# Side-chain changes in a minibinder against SMC

Our target is the chromosome segregation protein SMC from Cyanophyceae.

Target sequence: MEDINNYISAIQQEIVAEEKTVKVARLIILLIKIEKELAAVKETLAKLQNHQQKYNQDSQLSAQIEQKIATVNRLSAKISKARLNLNYYFI

Starting minibinder: MKEIIEIFESLEKEGIISKREKRKALKLFRKIAKRVSKELVEATLRIVKKLAKEAKRKKTMKGKRRTGRQILKILIETAKLFLGEKEVLQ

A model of the two together, with the target as the first chain:
């Protein structure tokens, strides 16, 4: 009886471990997609900032662009750290 | 591409995925590799490698097959996220 329970428990642990691996995999892929989208937004903001500096347009708009760039950089760093920690699971 | 082909061929030889599933997985991975960043391709490869290793370690063929289907699901979901639903249906 105890041997049967140990066998069932081992199978249950195998199933739980498989589900965790799949969930981590899906999260890593999603984080990479978000990082790619943030990089595209950063590139667009950088172009807007360059245009603003060249033509000396609205200083308040320039400040807003700088704030958005800082936000994108902070989010990208957080997401990169999260993805690095999750990648460790796959070592 | 050589590494992923070897992985899927090994999974087919062990009965973990079917020949049809192997062809679909390779088609999806090629579409992903052609159109997304190198970083995503490497991450996807790493995920497939880990799941393939886990599938080979399973005690039952039912467990092996379940993990094989999860590999295909992940490739489908990745392709949908980055390439769109139309590319997955081809």
């Amino acid at each position: 009886m105890e041997d049967i329970n140990n066998y069932i428990s081992a199978i249950q642990q195998e199933i739980v471990a498989e589900e965790k691996t799949v969930k981590v995999a899906r999260l890593i892929i999603l984080l990479i997609k978000i990082e790619k989208e943030l990089a595209a937004v950063k590139e667009t903001l950088a172009k807007l900032q360059n245009h603003q500096q060249k033509y000396n347009q609205d200083s308040q708009l320039s400040a807003q662009i700088e704030q958005k760039i800082a936000t994108v950089n902070r989010l990208s760093a957080k997401i990169s750290k999260a993805r690095l920690n999750l990648n460790y699971y796959f070592i | 591409m050589k590494e992923i082909i070897e992985i899927f061929e090994s999974l087919e030889k062990e009965g973990i995925i079917s020949k049809r599933e192997k062809r679909k997985a390779l088609k999806l991975f090629r579409k992903i590799a052609k159109r997304v960043s190198k970083e995503l391709v490497e991450a996807t490869l790493r995920i497939v490698k880990k799941l393939a290793k886990e599938a080979k370690r399973k005690k039952t063929m039912k467990g092996k097959r379940r993990t094989g289907r999860q590999i295909l699901k992940i490739l489908i979901e990745t392709a949908k996220l980055f390439l769109g639903e139309k590319e997955v249906l081809q």

Every structure and every effect on binding that follows is a computer prediction, not a measurement.

## Lys50→Met

We take the starting design as our reference and change Lys50→Met in the binder's third helix, where the lysine lies against the target's Phe90.

This mutant is predicted to bind worse, and it has no reliable placement on the target. Methionine keeps a long, flexible chain, so perhaps the charged tip matters, but we have no new contacts to check that against.

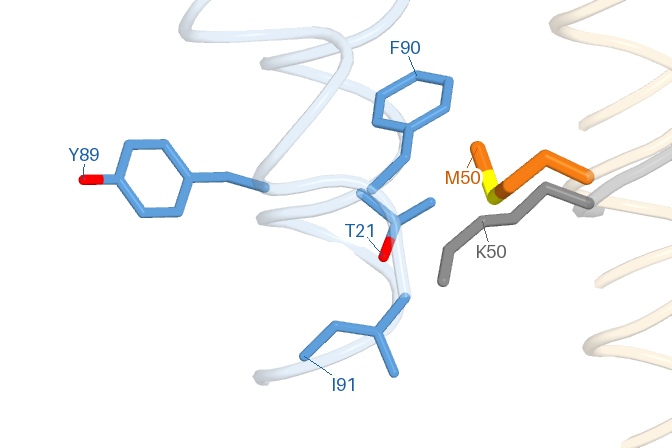
Lys50→Met, with the old side chain in gray, the new one in orange, and target residues Thr21, Tyr89, Phe90 and Ile91 in blue. Dashes in these pictures mark polar contacts in a single prediction; some don't hold up in repeat predictions, and the text doesn't count them.

## Glu6→Lys

Now consider a charge reversal in the binder's first helix, Glu6→Lys. The glutamate makes no consistent contact with the target.

The prediction is for worse binding, and the arrangement of the complex becomes uncertain. The contacts offer no explanation for this.

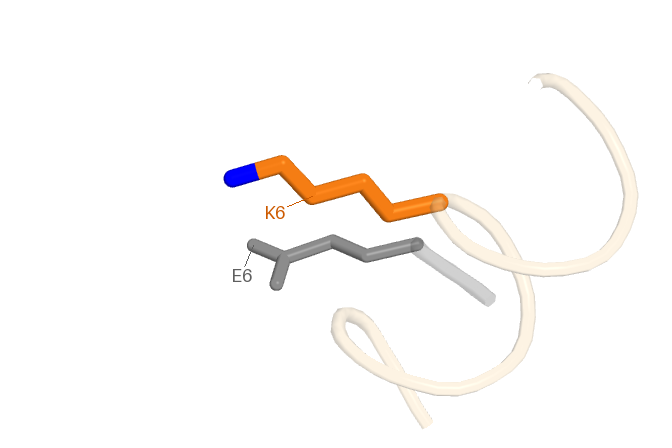
Glu6→Lys, with no target residue near enough to draw.

## Gln70→Ile and Leu81→Ile

Here two changes come together in the binder's fourth helix, Gln70→Ile and Leu81→Ile. Gln70 rests on the target's Val22, and Leu81 on its Lys33.

The pair is predicted to bind worse, with no trustworthy bound structure. Isoleucine branches close to the backbone and favors helices less than either original residue. That may contribute, though we cannot say at which position.

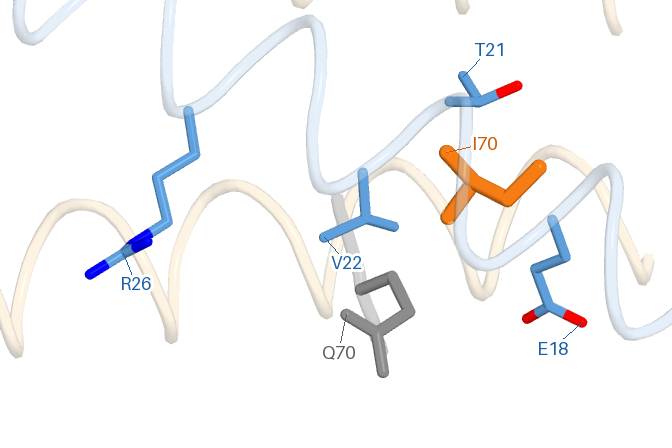
Gln70→Ile beside target residues Glu18, Thr21, Val22 and Arg26.

## Leu51→Gln and Lys58→Met

This mutant combines Leu51→Gln in the third helix with Lys58→Met in the following loop. The leucine touches the target's Thr21, while the lysine lies along the target's Glu14 and forms a salt bridge with its Glu18.

Modelled binding is worse, and the binder finds no definite position. We have made a hydrophobic contact residue polar and removed a charge at once, so the cost could come from either.

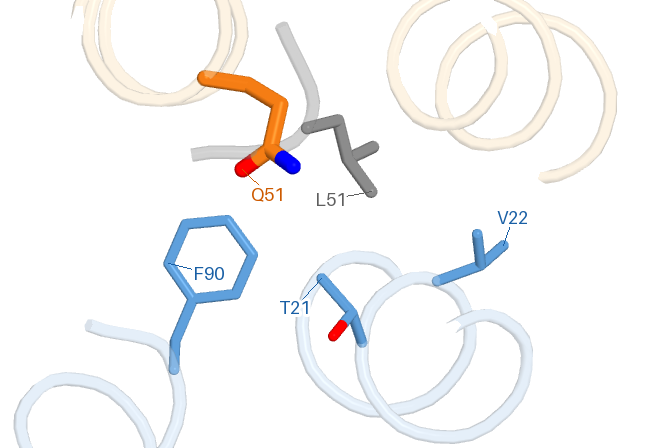
Leu51→Gln near target residues Thr21, Val22 and Phe90.

## Ile47→Trp and Phe82→Ile

Next come Ile47→Trp and Phe82→Ile. From the binder's third helix, Ile47 meets a hydrophobic patch made of the target's Ala25, Ile29 and Phe90. From the fourth, Phe82 leans on the target's Lys33.

This combination is expected to bind worse, and its contacts cannot be assigned reliably. Tryptophan may be too large for the patch, or isoleucine may lack the reach of the phenyl ring.

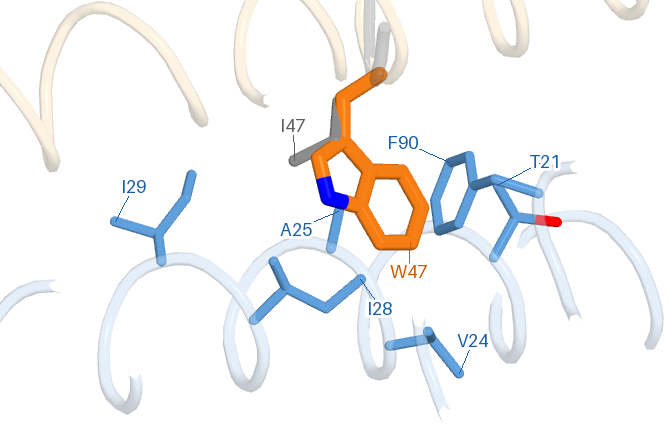
Ile47→Trp laid onto the reference's pose, among target residues including Ala25, Ile28, Ile29 and Phe90.

## Lys50→Gln

We return to the binder lysine that lies on the target's Phe90, this time with Lys50→Gln.

Predicted binding is again worse, with no convincing complex. A nonpolar and a polar replacement have both fallen short, and both are neutral. That suggests a role for the positive charge, which can interact favorably with an aromatic ring.

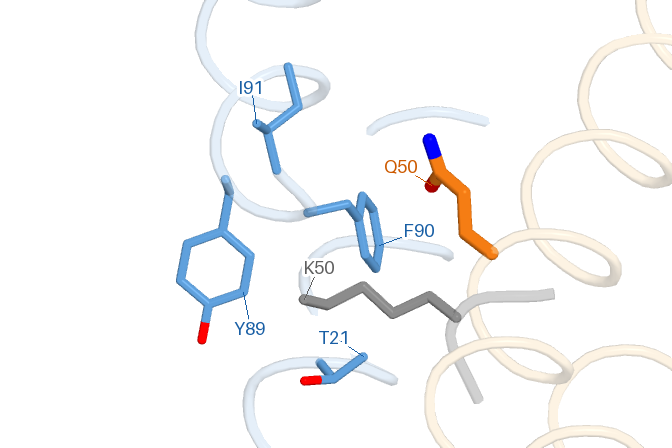
Lys50→Gln with target residues Thr21, Tyr89, Phe90 and Ile91.

## Ile74→Tyr and Thr78→Gln

Ile74→Tyr and Thr78→Gln enlarge two side chains one turn apart on the binder's fourth helix. Ile74 only grazes the target's Ala25 and Ile29, and Thr78 just reaches that same Ile29.

The mutant is predicted to bind worse, and its placement is unresolved. Both changes bring longer side chains with polar ends toward a hydrophobic surface, so crowding or the burial of a polar group could be responsible.

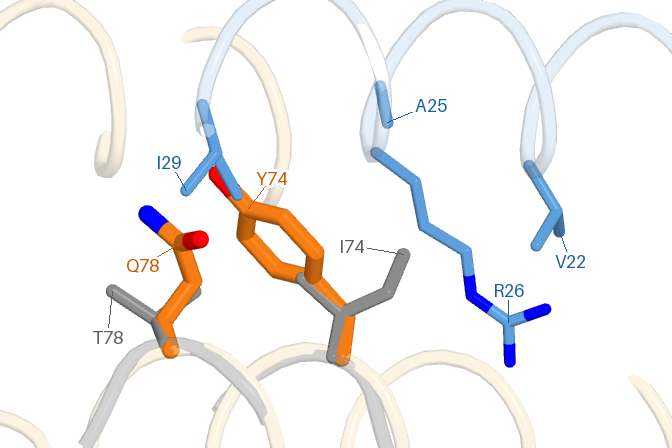
Ile74→Tyr and Thr78→Gln laid onto the reference's pose, with target residues Val22, Ala25, Arg26 and Ile29.

## Glu54→His

In the binder's third helix, Glu54 both lies against the target's Thr21 and hydrogen-bonds to it. What happens with Glu54→His?

Computed binding gets worse, and no dependable bound structure emerges. Histidine can form hydrogen bonds, but its rigid ring may not put a partner where the threonine hydroxyl needs one.

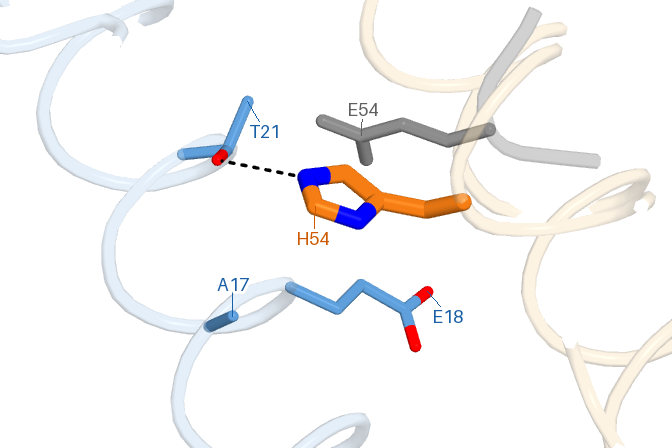
Glu54→His facing target residues Ala17, Glu18 and Thr21.

## Thr78→Met

Now we change Thr78→Met alone, at the fourth-helix position that brushes the target's Ile29.

This mutant is predicted to bind about as well as the reference. Methionine does settle onto Ile29, but the binder's Ile47 loses that same partner, and its Phe82 leaves the target's Lys33. A close approach of like charges, binder Glu39 and target Glu35, also disappears. Gains and losses seem to cancel, and the change is not kept.

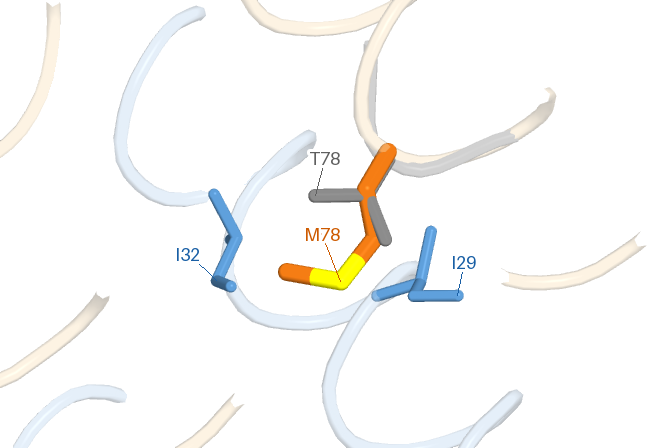
Thr78→Met with target residues Ile29 and Ile32, the old binder laid onto the new pose.

## Leu40→Phe

Leu40→Phe puts an aromatic ring in the binder's third helix, where leucine makes a hydrophobic contact with the target's Ile32.

The prediction is for worse binding, without a clear position for the binder. Both residues are hydrophobic, so size or shape is the likelier problem. Our reference is still the starting design.

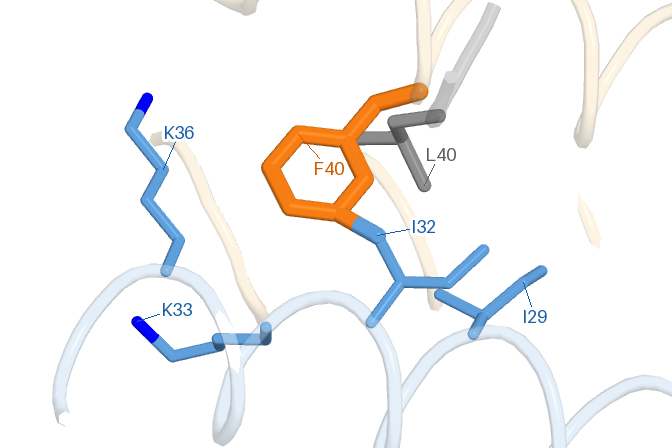
Leu40→Phe near target residues Ile29, Ile32, Lys33 and Lys36.

## Lys58→Ala and Lys59→Arg

Two neighbors in the binder's loop now change together, Lys58→Ala and Lys59→Arg. Recall that Lys58 contacts the target's Glu14 and pairs with its Glu18. Lys59 only skims the target's Ala10 and Glu14.

This mutant is predicted to bind far better, and it becomes the reference. Ala58 hardly reaches the target's Glu14, and its salt bridge is gone. Arg59, however, lies across the target's Tyr7, Ala10 and Glu14, making both a salt bridge and a backbone hydrogen bond with that glutamate. The binder's Arg66 also picks up the target's Ile15.

Arginine's broad, charged head plausibly suits a site with both acidic and nonpolar character, and alanine may give it room. Because the changes arrive together, the credit belongs to the pair.

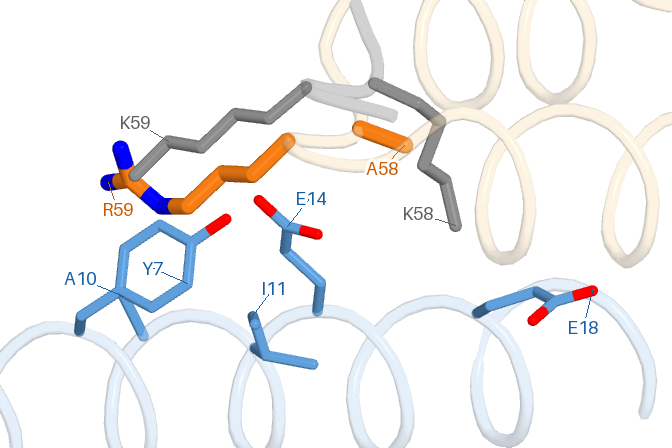
Lys58→Ala and Lys59→Arg with target residues Tyr7, Ala10, Ile11, Glu14 and Glu18.

## Glu54→Ala

On this new reference, Glu54→Ala cuts back the binder side chain that touches and hydrogen-bonds to the target's Thr21.

Binding is predicted to be worse. Alanine keeps no steady contact with the target, which suggests that this position needs reach and a polar tip.

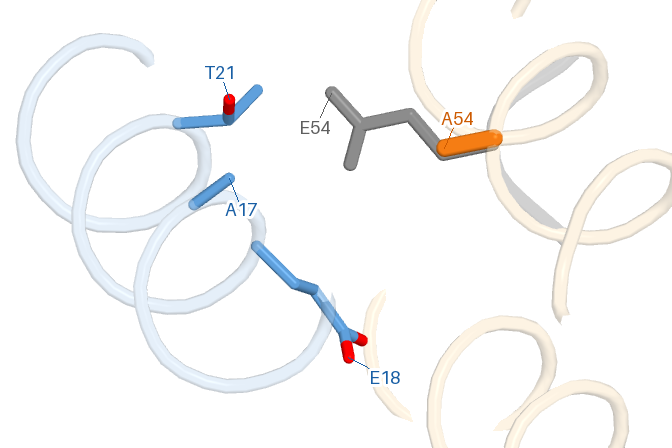
Glu54→Ala opposite target residues Ala17, Glu18 and Thr21.

## Phe82→Val

In the current reference, Phe82 on the binder's fourth helix covers the target's Ile32 and Lys33. The change is Phe82→Val.

Here modelled binding is far worse, and the complex can no longer be placed with confidence. Valine probably cannot span the isoleucine and the lysine's hydrocarbon stem as the ring does. The earlier mutant containing Phe82→Ile fits that reading too.

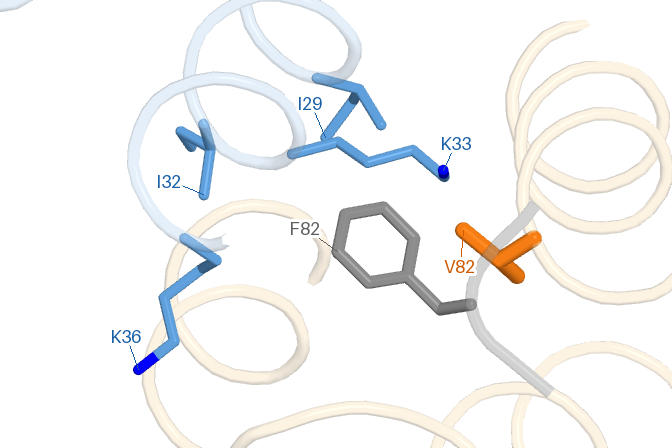
Phe82→Val beside target residues Ile29, Ile32, Lys33 and Lys36.

## Glu54→Gln

Back at the binder's hydrogen-bond partner for the target's Thr21, Glu54→Gln replaces the carboxylate with an amide.

The mutant is predicted to bind better, and we carry it forward as the reference. Gln54 retains both the hydrogen bond and the packing with Thr21. The binder's Lys50 now touches that threonine as well, while its Arg66 lets go of the target's Ile15.

Set this beside histidine and alanine. The site appears to want a flexible polar side chain of this length, and dropping the negative charge may help near the target's Glu18.

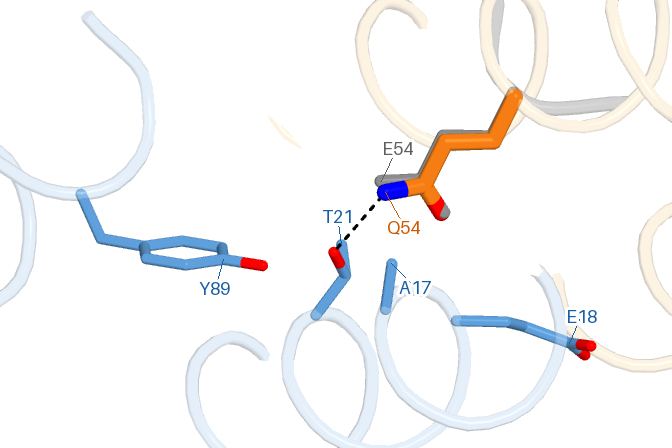
Glu54→Gln with target residues Ala17, Glu18, Thr21 and Tyr89.

## Glu6→Lys on the current reference

Glu6→Lys comes up again, now alongside the changes we have kept. This first-helix glutamate still has no regular partner on the target.

Predicted binding is essentially unchanged, the lysine finds no steady partner either, and we keep the reference. The same change was unfavorable in the starting design, perhaps because that complex was more easily unsettled, but the contacts do not tell us.

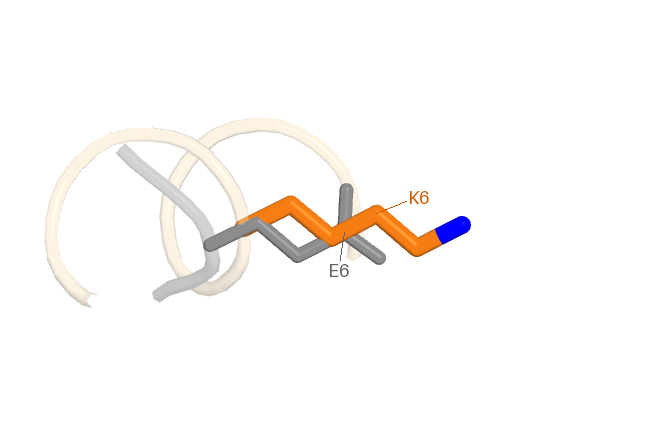
Glu6→Lys, too far from the target for any of its residues to appear.

## Leu51→Tyr and Leu81→Tyr

Leu51→Tyr and Leu81→Tyr alter the binder's third and fourth helices together. Leu51 sits on the target's Thr21. Leu81 sits on the target's Lys33 and also makes a backbone hydrogen bond with it.

The pair is expected to bind far worse, and no credible bound arrangement remains. The longer, rigid tyrosines may hold the helices off the target, although either one alone could account for the loss.

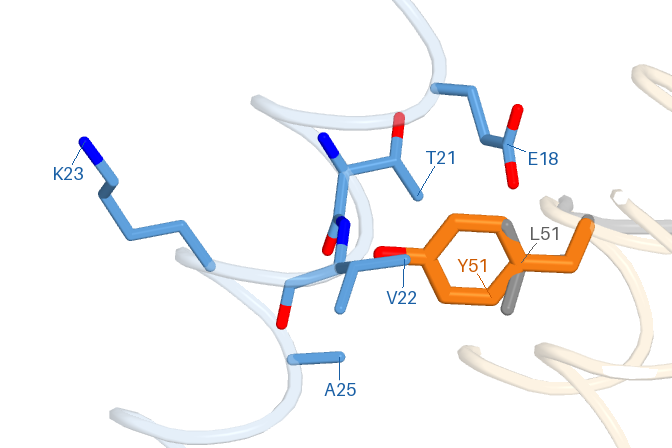
Leu51→Tyr laid onto the reference's pose, near target residues including Glu18, Thr21, Val22 and Ala25.

## Lys62→Ala

Lys62→Ala removes a positive charge early in the binder's fourth helix, where the lysine has no lasting target contact.

Computed binding stays about level. Alanine makes no steady contact either, so this side chain seems to matter little to the interface. The reference stands.

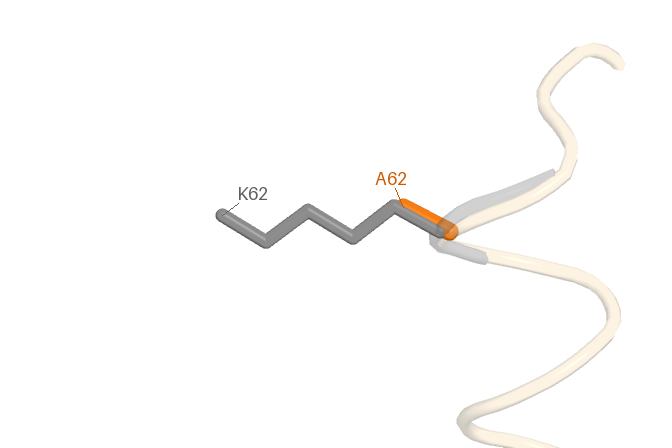
Lys62→Ala, with no target residue within drawing distance.

## Thr67→Ile

Thr67, in the binder's fourth helix, touches the target's Glu18 and hydrogen-bonds to it. Thr67→Ile keeps the branched shape but removes the hydroxyl.

The mutant is predicted to bind about the same, and it is not adopted. Ile67 still rests on Glu18, without the hydrogen bond. Elsewhere the binder's Lys50 gains the target's Tyr89, and its Gln54 loses packing against the target's Thr21. The missing bond may be dispensable, or the other shifts may offset it.

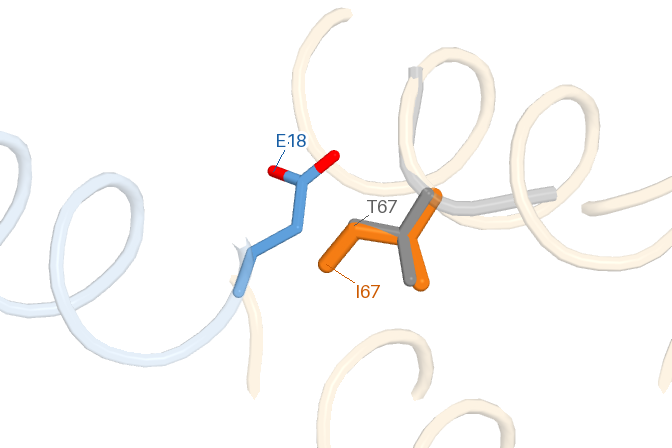
Thr67→Ile next to target residue Glu18.

## The best design and what the target wants

Our best design carries Glu54→Gln, Lys58→Ala and Lys59→Arg, and it is predicted to bind far better than the starting design, with a confidently modelled interface.

Final sequence: MKEIIEIFESLEKEGIISKREKRKALKLFRKIAKRVSKELVEATLRIVKKLAKQAKRARTMKGKRRTGRQILKILIETAKLFLGEKEVLQ

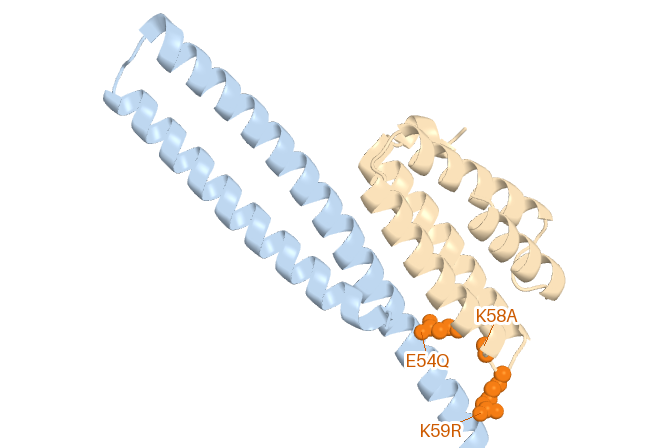
The whole final complex, with the target in pale blue, the binder in pale orange, and side chains that differ from the start as orange spheres.

So what do the predictions favor? Along the target's acidic stretch, they favor well-placed positive charge. The binder's Arg59, introduced with the small Ala58, pairs with the target's Glu14 and covers its Tyr7, Ala10 and Ile11. The binder's Arg66 pairs with the target's Glu18 and Glu19. Where the target is basic the pattern reverses, with binder Glu77 meeting target Arg26 and binder Glu39 meeting target Arg83.

Around the target's Thr21 and Phe90, they favor a neutral, hydrogen-bonding glutamine at binder position 54 and a lysine at 50. The target's nonpolar surfaces are met by the binder's Leu40, Ile47, Leu51, Leu81 and Phe82, with the clearest evidence for keeping the large ring at 82. Binder positions 62, 67 and 78 each tolerate a replacement without a predicted gain.

The predictions argue against shrinking binder residue 82, neutralizing 50, putting alanine or histidine at 54, or putting phenylalanine at 40. Larger aromatics at 47, 51, 74 and 81 also look unfavorable, though we see those only in paired changes. On this target, extra bulk alone earns no predicted gain, so match each side chain's length, shape and charge to the surface it faces.